# A nanobody on the helical face of a PIN-domain protein

The surface this nanobody covers is a patch of helices and short loops, rich in leucine, methionine and alanine, with a few charged side chains. It belongs to a putative nucleic acid-binding PIN-domain protein from Nitrosomonadales.

Target sequence: MPAKAFIDTNIVIYSLGPNSAKATLAAPLFADHPTISTQVLSETANVARKKLAMPLSEIGKLLAMLEATCRVEIVTPATMHRALDISGRHGFSWFDSLIVASALEAGCDALYTEDLQHGQVLEGKLTVTNPFSV

Starting nanobody: QVQLQESGGGLVQPGGSLRLSCAASGSISEIFMVGWYRQPPGKQREWVATILSFGYKNYADSVKGRFAISRDNAKNTVYLQMNDLKPEDTAVYYCNAIAPGSSSWGQGTQVTVSS

Backbone model:
């Protein structure tokens, strides 16, 4: 069975091609129905607007495409309380702690991100993978 | 499951043009993202352009203004129009399609830009 993978916002953005080396590594990750969260959707919309100068109508279509391609986990108050526990244990930033909490709630085995230490195993289950490392 | 076939490569003089095609053997309506990539001699594969199912397009800086990606859903085909070709564009060009449950690559088509 393929590993159940959670994809962080910057991986989504790189898959759109702003950096050719990273796009090559990021885009294939979407083939296996990866998991994202409502936080990832929200952050993607903001980055698309501000960094990619994407019109609002196109951002709506990008979000719809992500929703059709990915499993979407909803960030809830319970997610936020789990993120507080994660932050206290590991010292991660708030937004990174929310991502980790969401990945754990979704039962993911891997978290694809640029922002945490590659190879770190969190809570005995979730392996952080930086697809751009090595 | 989607099979891709690139075509349109060849030998061309600097300043010339070529149009590459990436024909899909399945319904392109299931394809969310198509990318063109290239592998220059002795180098790693590098991204060239992307087109999303709704028409958003992006290009590598090295080809911006010279290359244009487009999609014909009726023909299940994505195109890469390459204008003002330069020797550094010499590479094997590949298309990649991302659909639910699959990531497919074509076999590649050679583009050689030489006087």
């Amino acid at each position: 069975m393929p590993a159940k993978a959670f994809i962080d916002t910057n991986i989504v953005i790189y898959s759109l091609g702003p950096n050719s080396a990273k796009a090559t590594l990021a885009a294939p990750l979407f083939a296996d129905h990866p998991t994202i969260s409502t936080q990832v959707l929200s952050e993607t919309a903001n980055v698309a607007r501000k960094k990619l100068a994407m019109p609002l109508s196109e951002i709506g279509k990008l979000l719809a495409m992500l929703e059709a391609t990915c499993r979407v986990e909803i960030v809830t108050p319970a997610t936020m309380h789990r993120a507080l526990d994660i932050s206290g244990r590991h010292g991660f930033s708030w937004f990174d702690s929310l991502i980790v909490a969401s990945a754990l709630e979704a039962g993911c085995d891997a978290l694809y991100t640029e922002d945490l230490q590659h190879g770190q195993v969190l809570e005995g289950k979730l392996t952080v993978t930086n697809p751009f490392s090595v | 499951q989607v099979q891709l076939q690139e075509s349109g490569g060849g030998l061309v003089q600097p300043g010339g043009s070529l149009r590459l095609s990436c024909a899909a053997s399945g319904s392109i309506s299931e394809i969310f993202m198509v990318g063109w990539y290239r592998q220059p001699p002795g180098k790693q594969r590098e991204w060239v352009a992307t087109i999303l199912s709704f028409g958003y397009k992006n290009y590598a800086d090295s080809v911006k203004g010279r290359f244009a990606i487009s999609r014909d859903n009726a023909k299940n085909t994505v195109y890469l129009q390459m204008n003002d070709l330069k020797p550094e564009d010499t590479a094997v060009y590949y298309c990649n399609a991302i659909a639910p449950g699959s990531s497919s690559w074509g076999q590649g088509t050679q583009v050689t830009v030489s006087s």

Residues are numbered sequentially along each chain, not by an antibody scheme. All structures and effects described here are predicted by models, and none has been tested in the laboratory. Each design is built on the running best and compared with it.

## Tyrosine 56 to tryptophan

The first design changes tyrosine 56 to tryptophan in CDR2, where the tyrosine rests on the target's Met54. Under this change, predicted affinity goes up.

Trp56 keeps that contact and also reaches the target's Leu16 and Leu52. The broader indole ring probably covers more of this hydrophobic cluster. This design becomes the running best.

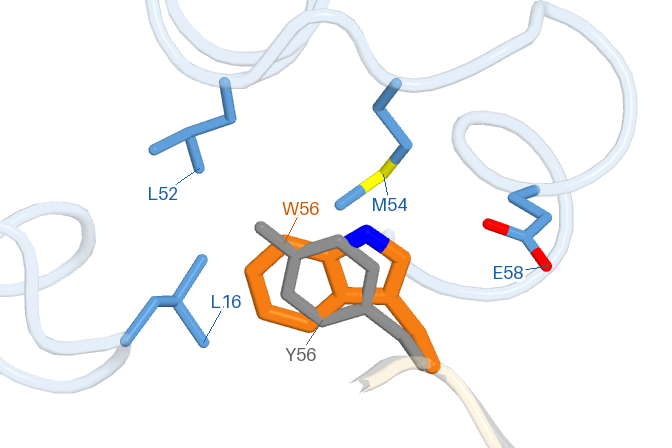
Tyrosine 56 to tryptophan beside target Leu16, Leu52, Met54 and Glu58, with the old side chain gray, the new one orange and the target's residues blue. These views use one predicted model apiece and draw its polar contacts as dashes; the text goes by what most predictions agree on, which may be fewer bonds.

## Asparagine 58 to histidine

This design changes asparagine 58 to histidine, replacing a CDR2 residue that hydrogen-bonds to the backbone of the target's Leu16. Compared with the running best, it is predicted to reduce affinity sharply.

No reliable binding pose emerges. Histidine can form hydrogen bonds too, but its ring may not place a polar atom where the small amide does.

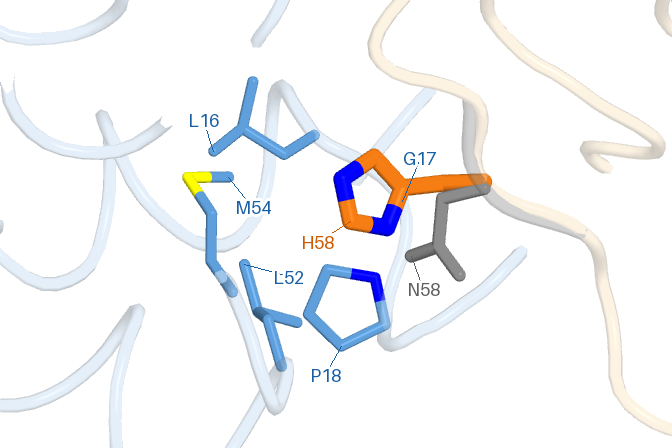
Asparagine 58 to histidine, overlaid on the earlier pose, near target Leu16, Gly17 and Pro18.

## Phenylalanine 54 to tyrosine, isoleucine 98 to methionine

The binder's Phe54, in CDR2, lies against the target's Glu58, Lys61, Leu62 and Met65, and its Ile98, in CDR3, against Ala27, Phe30 and Ala31. They become tyrosine and methionine. The computed verdict is greatly reduced binding.

The complex cannot be modelled with confidence. An added hydroxyl or a more flexible chain could each disturb close packing, and the pairing leaves the cause open.

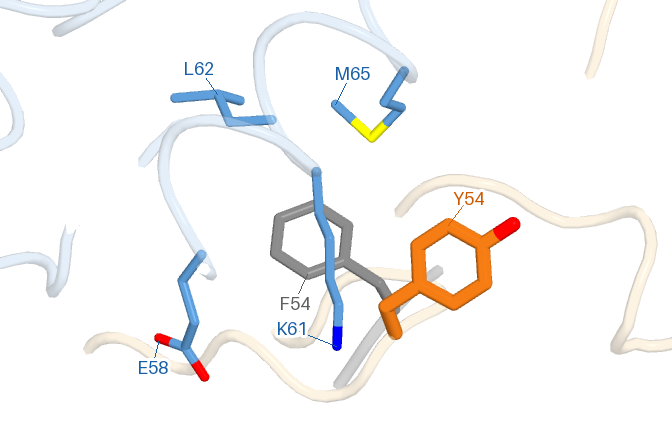
Phenylalanine 54 to tyrosine, overlaid on the earlier pose, with target Glu58, Lys61, Leu62 and Met65.

## Leucine 52 to phenylalanine

The binder's leucine 52, which sits in CDR2 against the target's Leu16 and Met65, changes to phenylalanine. With this change, modelled affinity goes down.

The ring keeps both partners, and the binder's Phe32 gains a contact with the target's Phe30. However, framework Trp47 loses its packing on the target's Gly17 and Ala23 and its hydrogen bond with Ser20. The extra bulk seems to shift the nanobody, at a cost elsewhere in the interface.

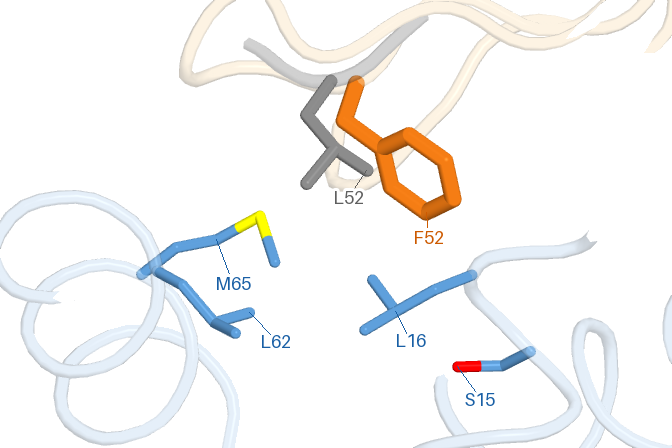
Leucine 52 to phenylalanine among target Ser15, Leu16, Leu62 and Met65.

## Serine 53 to glutamate, isoleucine 98 to tyrosine

Serine 53 in CDR2, which grazes the target's Met65, changes to glutamate. Isoleucine 98, on the target's Ala27, Phe30 and Ala31, changes to tyrosine. The pair is predicted to reduce affinity steeply relative to the running best.

No dependable pose is found. This design alone cannot separate the effect of the new charge from that of the larger ring.

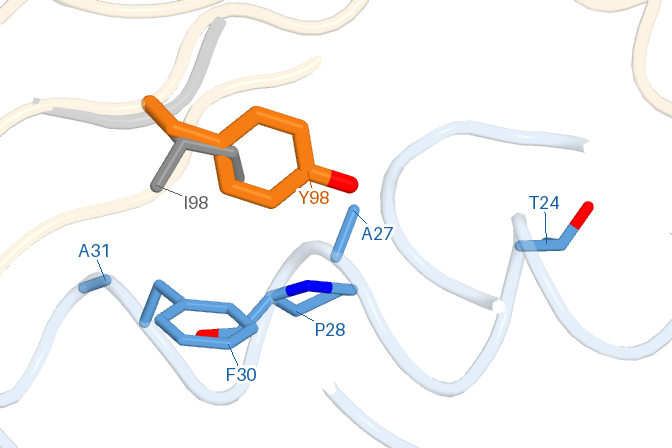
Isoleucine 98 to tyrosine, overlaid on the earlier pose, near target Ala27, Phe30 and Ala31.

## Serine 53 to aspartate, tryptophan 56 to phenylalanine

Here serine 53, at the fringe of the target's Met65, changes to aspartate, and tryptophan 56, on the target's Leu16, Leu52 and Met54, changes to phenylalanine. The modelled verdict is much weaker binding.

The nanobody's placement becomes uncertain. A smaller ring might leave the hydrophobic cluster partly uncovered, although neither change is tested alone.

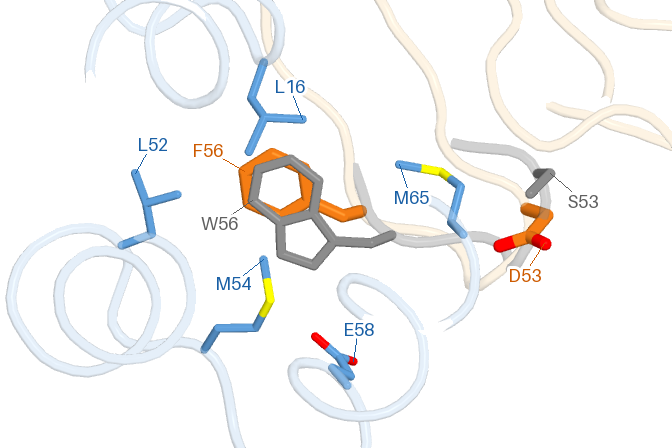
Tryptophan 56 to phenylalanine and serine 53 to aspartate, with target Leu16, Leu52, Met54 and Met65.

## Isoleucine 98 to valine, serine 102 to glycine

Two CDR3 residues shrink: isoleucine 98 to valine and serine 102 to glycine. The isoleucine lies on the target's Ala27, Phe30 and Ala31, and the serine brushes Ala31. Under these changes, predicted affinity falls.

Val98 only skims the target's Phe30 and Thr69, while Gly102 still brushes Ala31. Lost packing at position 98 is a plausible cause, though glycine could also loosen the loop.

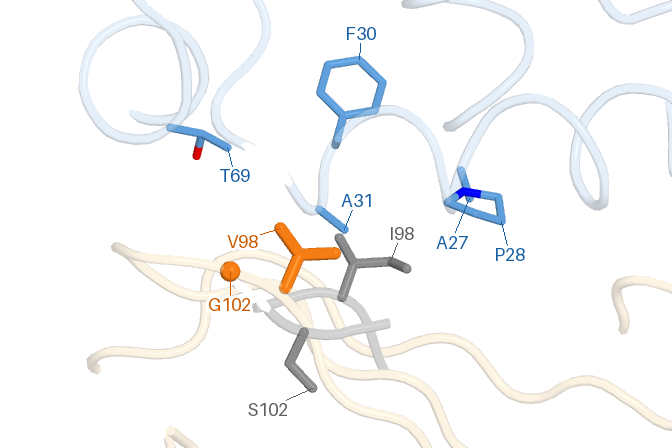
Isoleucine 98 to valine and serine 102 to glycine, with target Ala27, Phe30, Ala31 and Thr69.

## Isoleucine 98 to tyrosine

Isoleucine 98 now changes to tyrosine by itself, at the same site on the target's Ala27, Phe30 and Ala31. Compared with the running best, this is expected to reduce affinity severely.

The models yield no trustworthy pose, suggesting that the ring is too bulky for the site. This change would suffice to explain the earlier result with Glu53, whose own effect remains unknown.

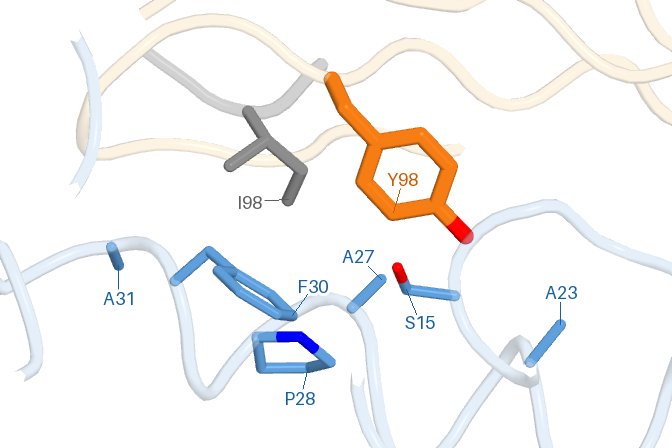
Isoleucine 98 to tyrosine near target Ala27, Pro28, Phe30 and Ala31.

## Phenylalanine 32 to tyrosine, threonine 50 to isoleucine

Phenylalanine 32 in CDR1, resting on the target's Thr69, changes to tyrosine. Threonine 50 in CDR2, in light contact with the target's Ser15 and Leu16, changes to isoleucine. The predicted verdict is greatly improved binding.

Tyr32 spans the target's Met65, Ala68 and Thr69. Ile50 still makes only light contact, but the binder's Trp47 now reaches the target's Pro18. Wider coverage of the helix and better seating of Trp47 may both contribute. Both changes pass into the running best.

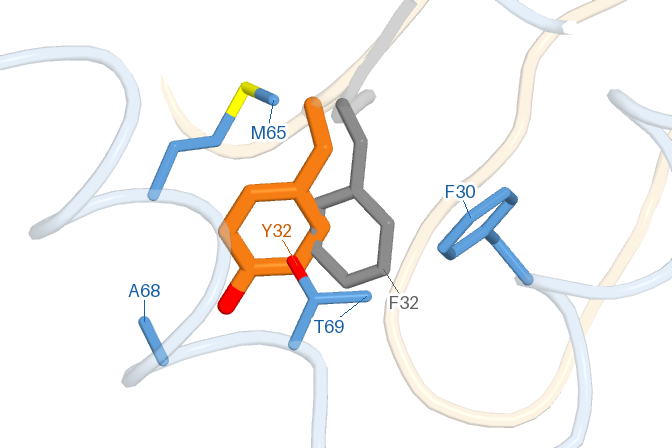
Phenylalanine 32 to tyrosine beside target Phe30, Met65, Ala68 and Thr69.

## Glutamate 30 to lysine, isoleucine 50 to threonine

Glutamate 30, a CDR1 residue with no lasting target contact, changes to lysine. Isoleucine 50, beside the target's Ser15 and Leu16, returns to threonine. Under this pair, computed affinity drops sharply.

Neither new residue holds a contact. The binder's Tyr32 loses the target's Ala68, and its Trp47 loses Pro18. Isoleucine may support neighboring contacts, although the charge reversal could also matter.

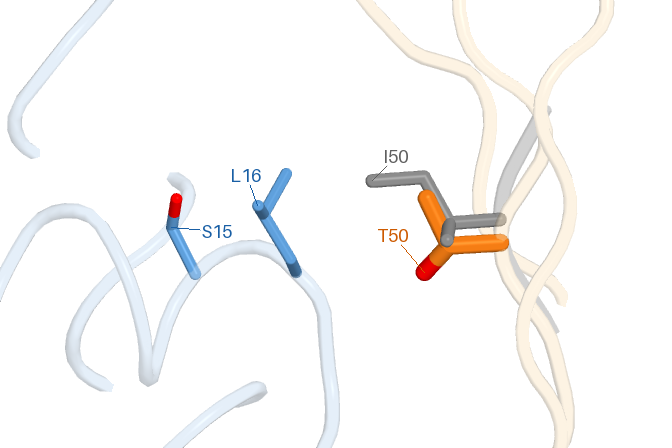
Isoleucine 50 to threonine next to target Ser15 and Leu16.

## Isoleucine 50 to threonine, isoleucine 98 to leucine

This design changes isoleucine 50 to threonine, near the target's Ser15 and Leu16, and isoleucine 98 to leucine. In the current running best, Ile98 leans on the target's Phe30. The combination is predicted to reduce affinity greatly.

Leu98 meets the target's Phe30 and Ala31, so its own contacts do not explain the loss. Thr50 just grazes the target's Leu16, and the binder's Trp47 again leaves Pro18, casting suspicion on position 50.

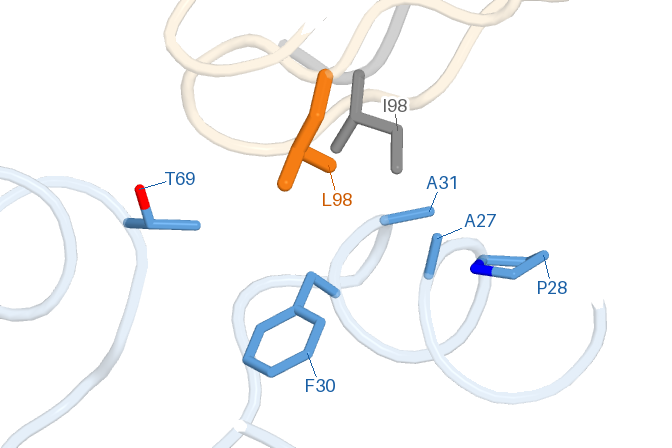
Isoleucine 98 to leucine near target Ala27, Phe30, Ala31 and Thr69.

## Asparagine 58 to leucine

Asparagine 58, the hydrogen-bonding partner of the target's Leu16 backbone, changes to leucine. The computed verdict is far weaker binding.

No credible pose remains. Leucine is close to asparagine in size, but its side chain cannot hydrogen-bond. Together with the histidine result, this suggests that the site needs both the polarity and the geometry of the amide.

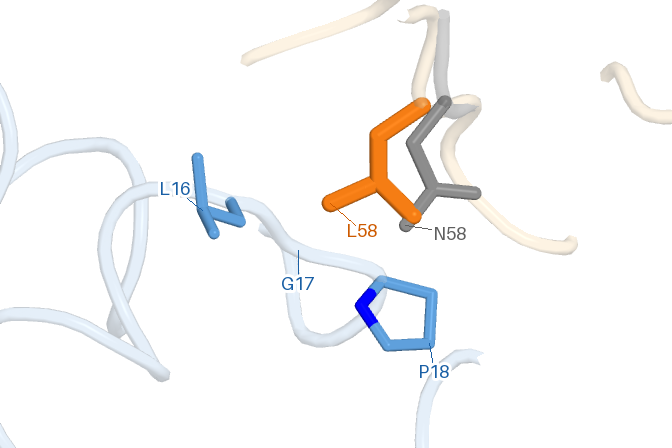
Asparagine 58 to leucine, overlaid on the earlier pose, with target Leu16, Gly17 and Pro18.

## Tyrosine 32 to arginine, tryptophan 56 to valine

Tyrosine 32, on the target's Met65, Ala68 and Thr69, changes to arginine. Tryptophan 56, on the target's Leu16, Leu52, Met54 and Glu58, changes to valine. With these changes, predicted affinity falls steeply.

The models settle on no clear arrangement. Two broad rings leave largely nonpolar sites at once, and either loss could be responsible.

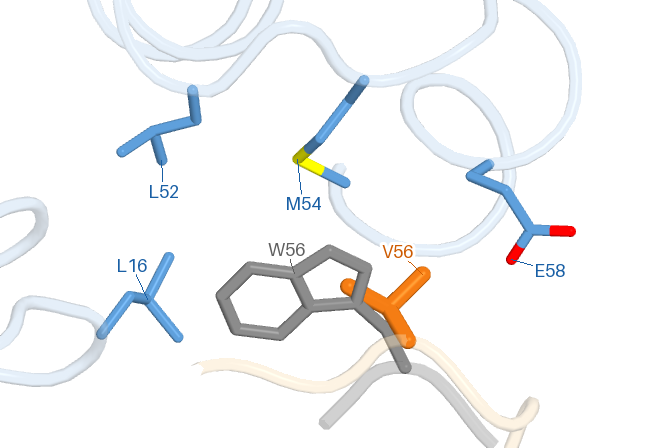
Tryptophan 56 to valine among target Leu16, Leu52, Met54 and Glu58.

## Phenylalanine 54 to methionine

Phenylalanine 54, lying across the target's Glu58, Lys61 and Leu62, changes to methionine. Against the running best, this is predicted to reduce affinity by a wide margin.

The pose is no longer well defined, so hydrophobicity alone appears insufficient. A flat, rigid ring probably suits the bed formed by the leucine and the carbon stems of the charged residues.

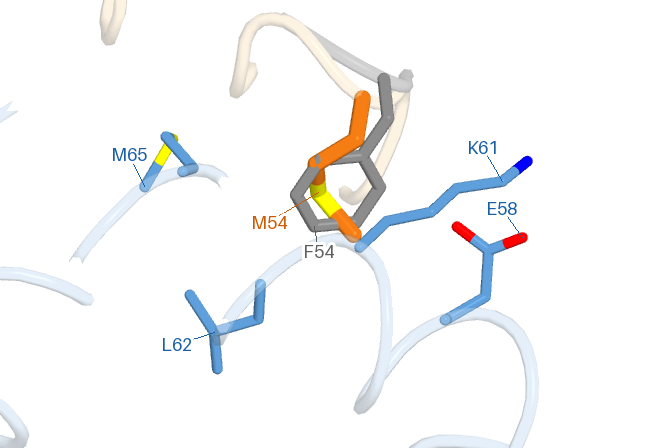
Phenylalanine 54 to methionine beside target Glu58, Lys61, Leu62 and Met65.

## Isoleucine 50 to threonine, alanine 99 to glycine, proline 100 to alanine

Isoleucine 50, at the edge of the target's Ser15 and Leu16, changes to threonine. In CDR3, alanine 99 changes to glycine and proline 100 to alanine, and neither original residue consistently touches the target. The modelled verdict is greatly reduced binding.

None of the new residues keeps a contact, and the binder's Trp47 loses the target's Pro18. That loss accompanies every return to Thr50, which implicates the threonine without isolating it.

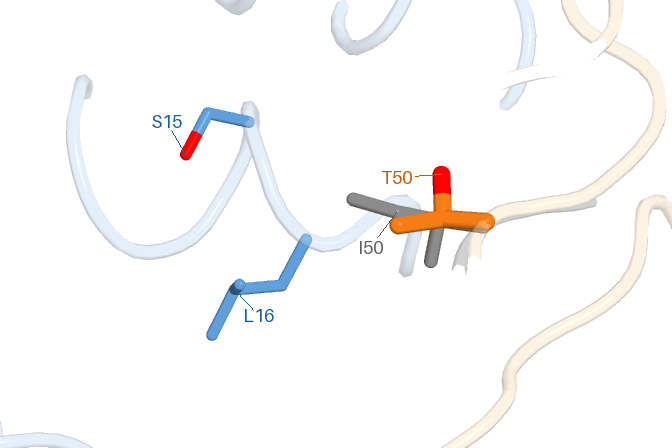
Isoleucine 50 to threonine with target Ser15 and Leu16.

## Serine 53 to aspartate, alanine 99 to glycine, proline 100 to alanine

The same CDR3 changes, alanine 99 to glycine and proline 100 to alanine, now accompany serine 53 to aspartate. Of the old residues, only the serine has even a light regular contact, with the target's Met65. Under these changes, predicted affinity goes up.

Asp53 still grazes the target's Met65, Gly99 and Ala100 brush its Thr69 and Ala68, and the binder's Met33 gains packing on its Phe30. A more flexible CDR3 may let the nanobody settle closer, though no single change can be credited. The result also points toward Thr50 and Phe56 as the likelier liabilities in the earlier designs sharing these changes. All three are kept.

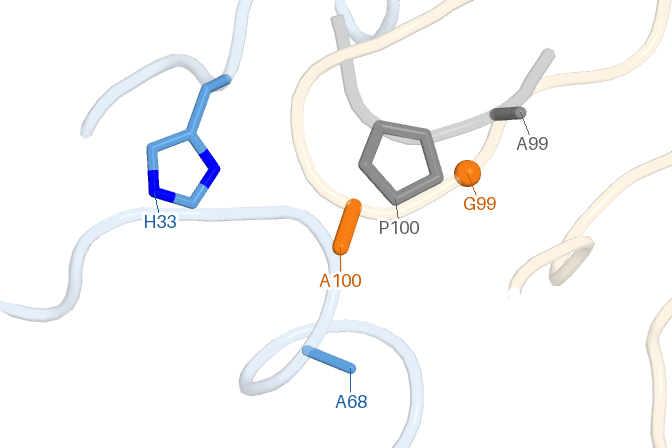
Proline 100 to alanine and alanine 99 to glycine, with target His33 and Ala68.

## The resulting nanobody

This last design is the best overall, with a confidently modelled interface and far better predicted binding than the start. It carries Tyr32, Ile50, Asp53, Trp56, Gly99 and Ala100.

Final sequence: QVQLQESGGGLVQPGGSLRLSCAASGSISEIYMVGWYRQPPGKQREWVAIILDFGWKNYADSVKGRFAISRDNAKNTVYLQMNDLKPEDTAVYYCNAIGAGSSSWGQGTQVTVSS

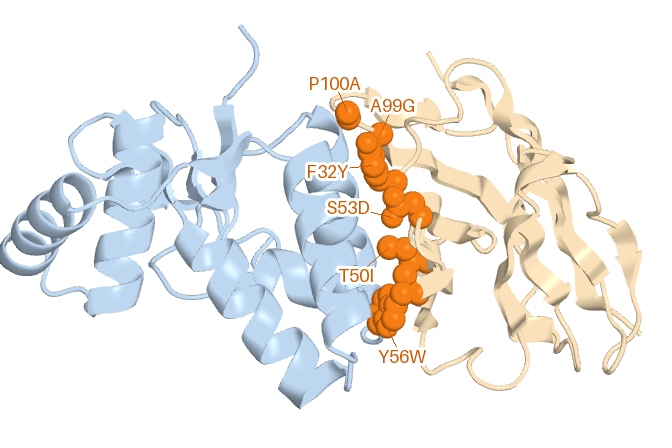
The final complex, with the target pale blue, the binder pale orange and side chains that differ from the start as orange spheres.

## What this target wants from a binder

The predictions favor fitted hydrophobic packing around a precise polar contact. In CDR2, they favor Trp56 over the target's Leu16, Leu52 and Met54, a phenylalanine ring at 54 across its Glu58, Lys61 and Leu62, and leucine at 52 against its Leu16 and Met65. Asn58 supplies the hydrogen bond to the target's Leu16 backbone.

Around this core, the binder's Tyr32 covers the target's Met65, Ala68 and Thr69, its Met33 and Ile98 meet Phe30, and framework Trp47 lies along the stretch from Leu16 to Thr24. Designs with isoleucine at 50 are favored despite its slight direct contact, and the best pairs small residues at 99 and 100 with aspartate at 53.

The predictions argue most directly against histidine or leucine at 58, methionine at 54, phenylalanine at 52 and tyrosine at 98. Smaller residues at 56 or 98 and a return to threonine at 50 also look unfavorable, though that evidence comes largely from combined changes.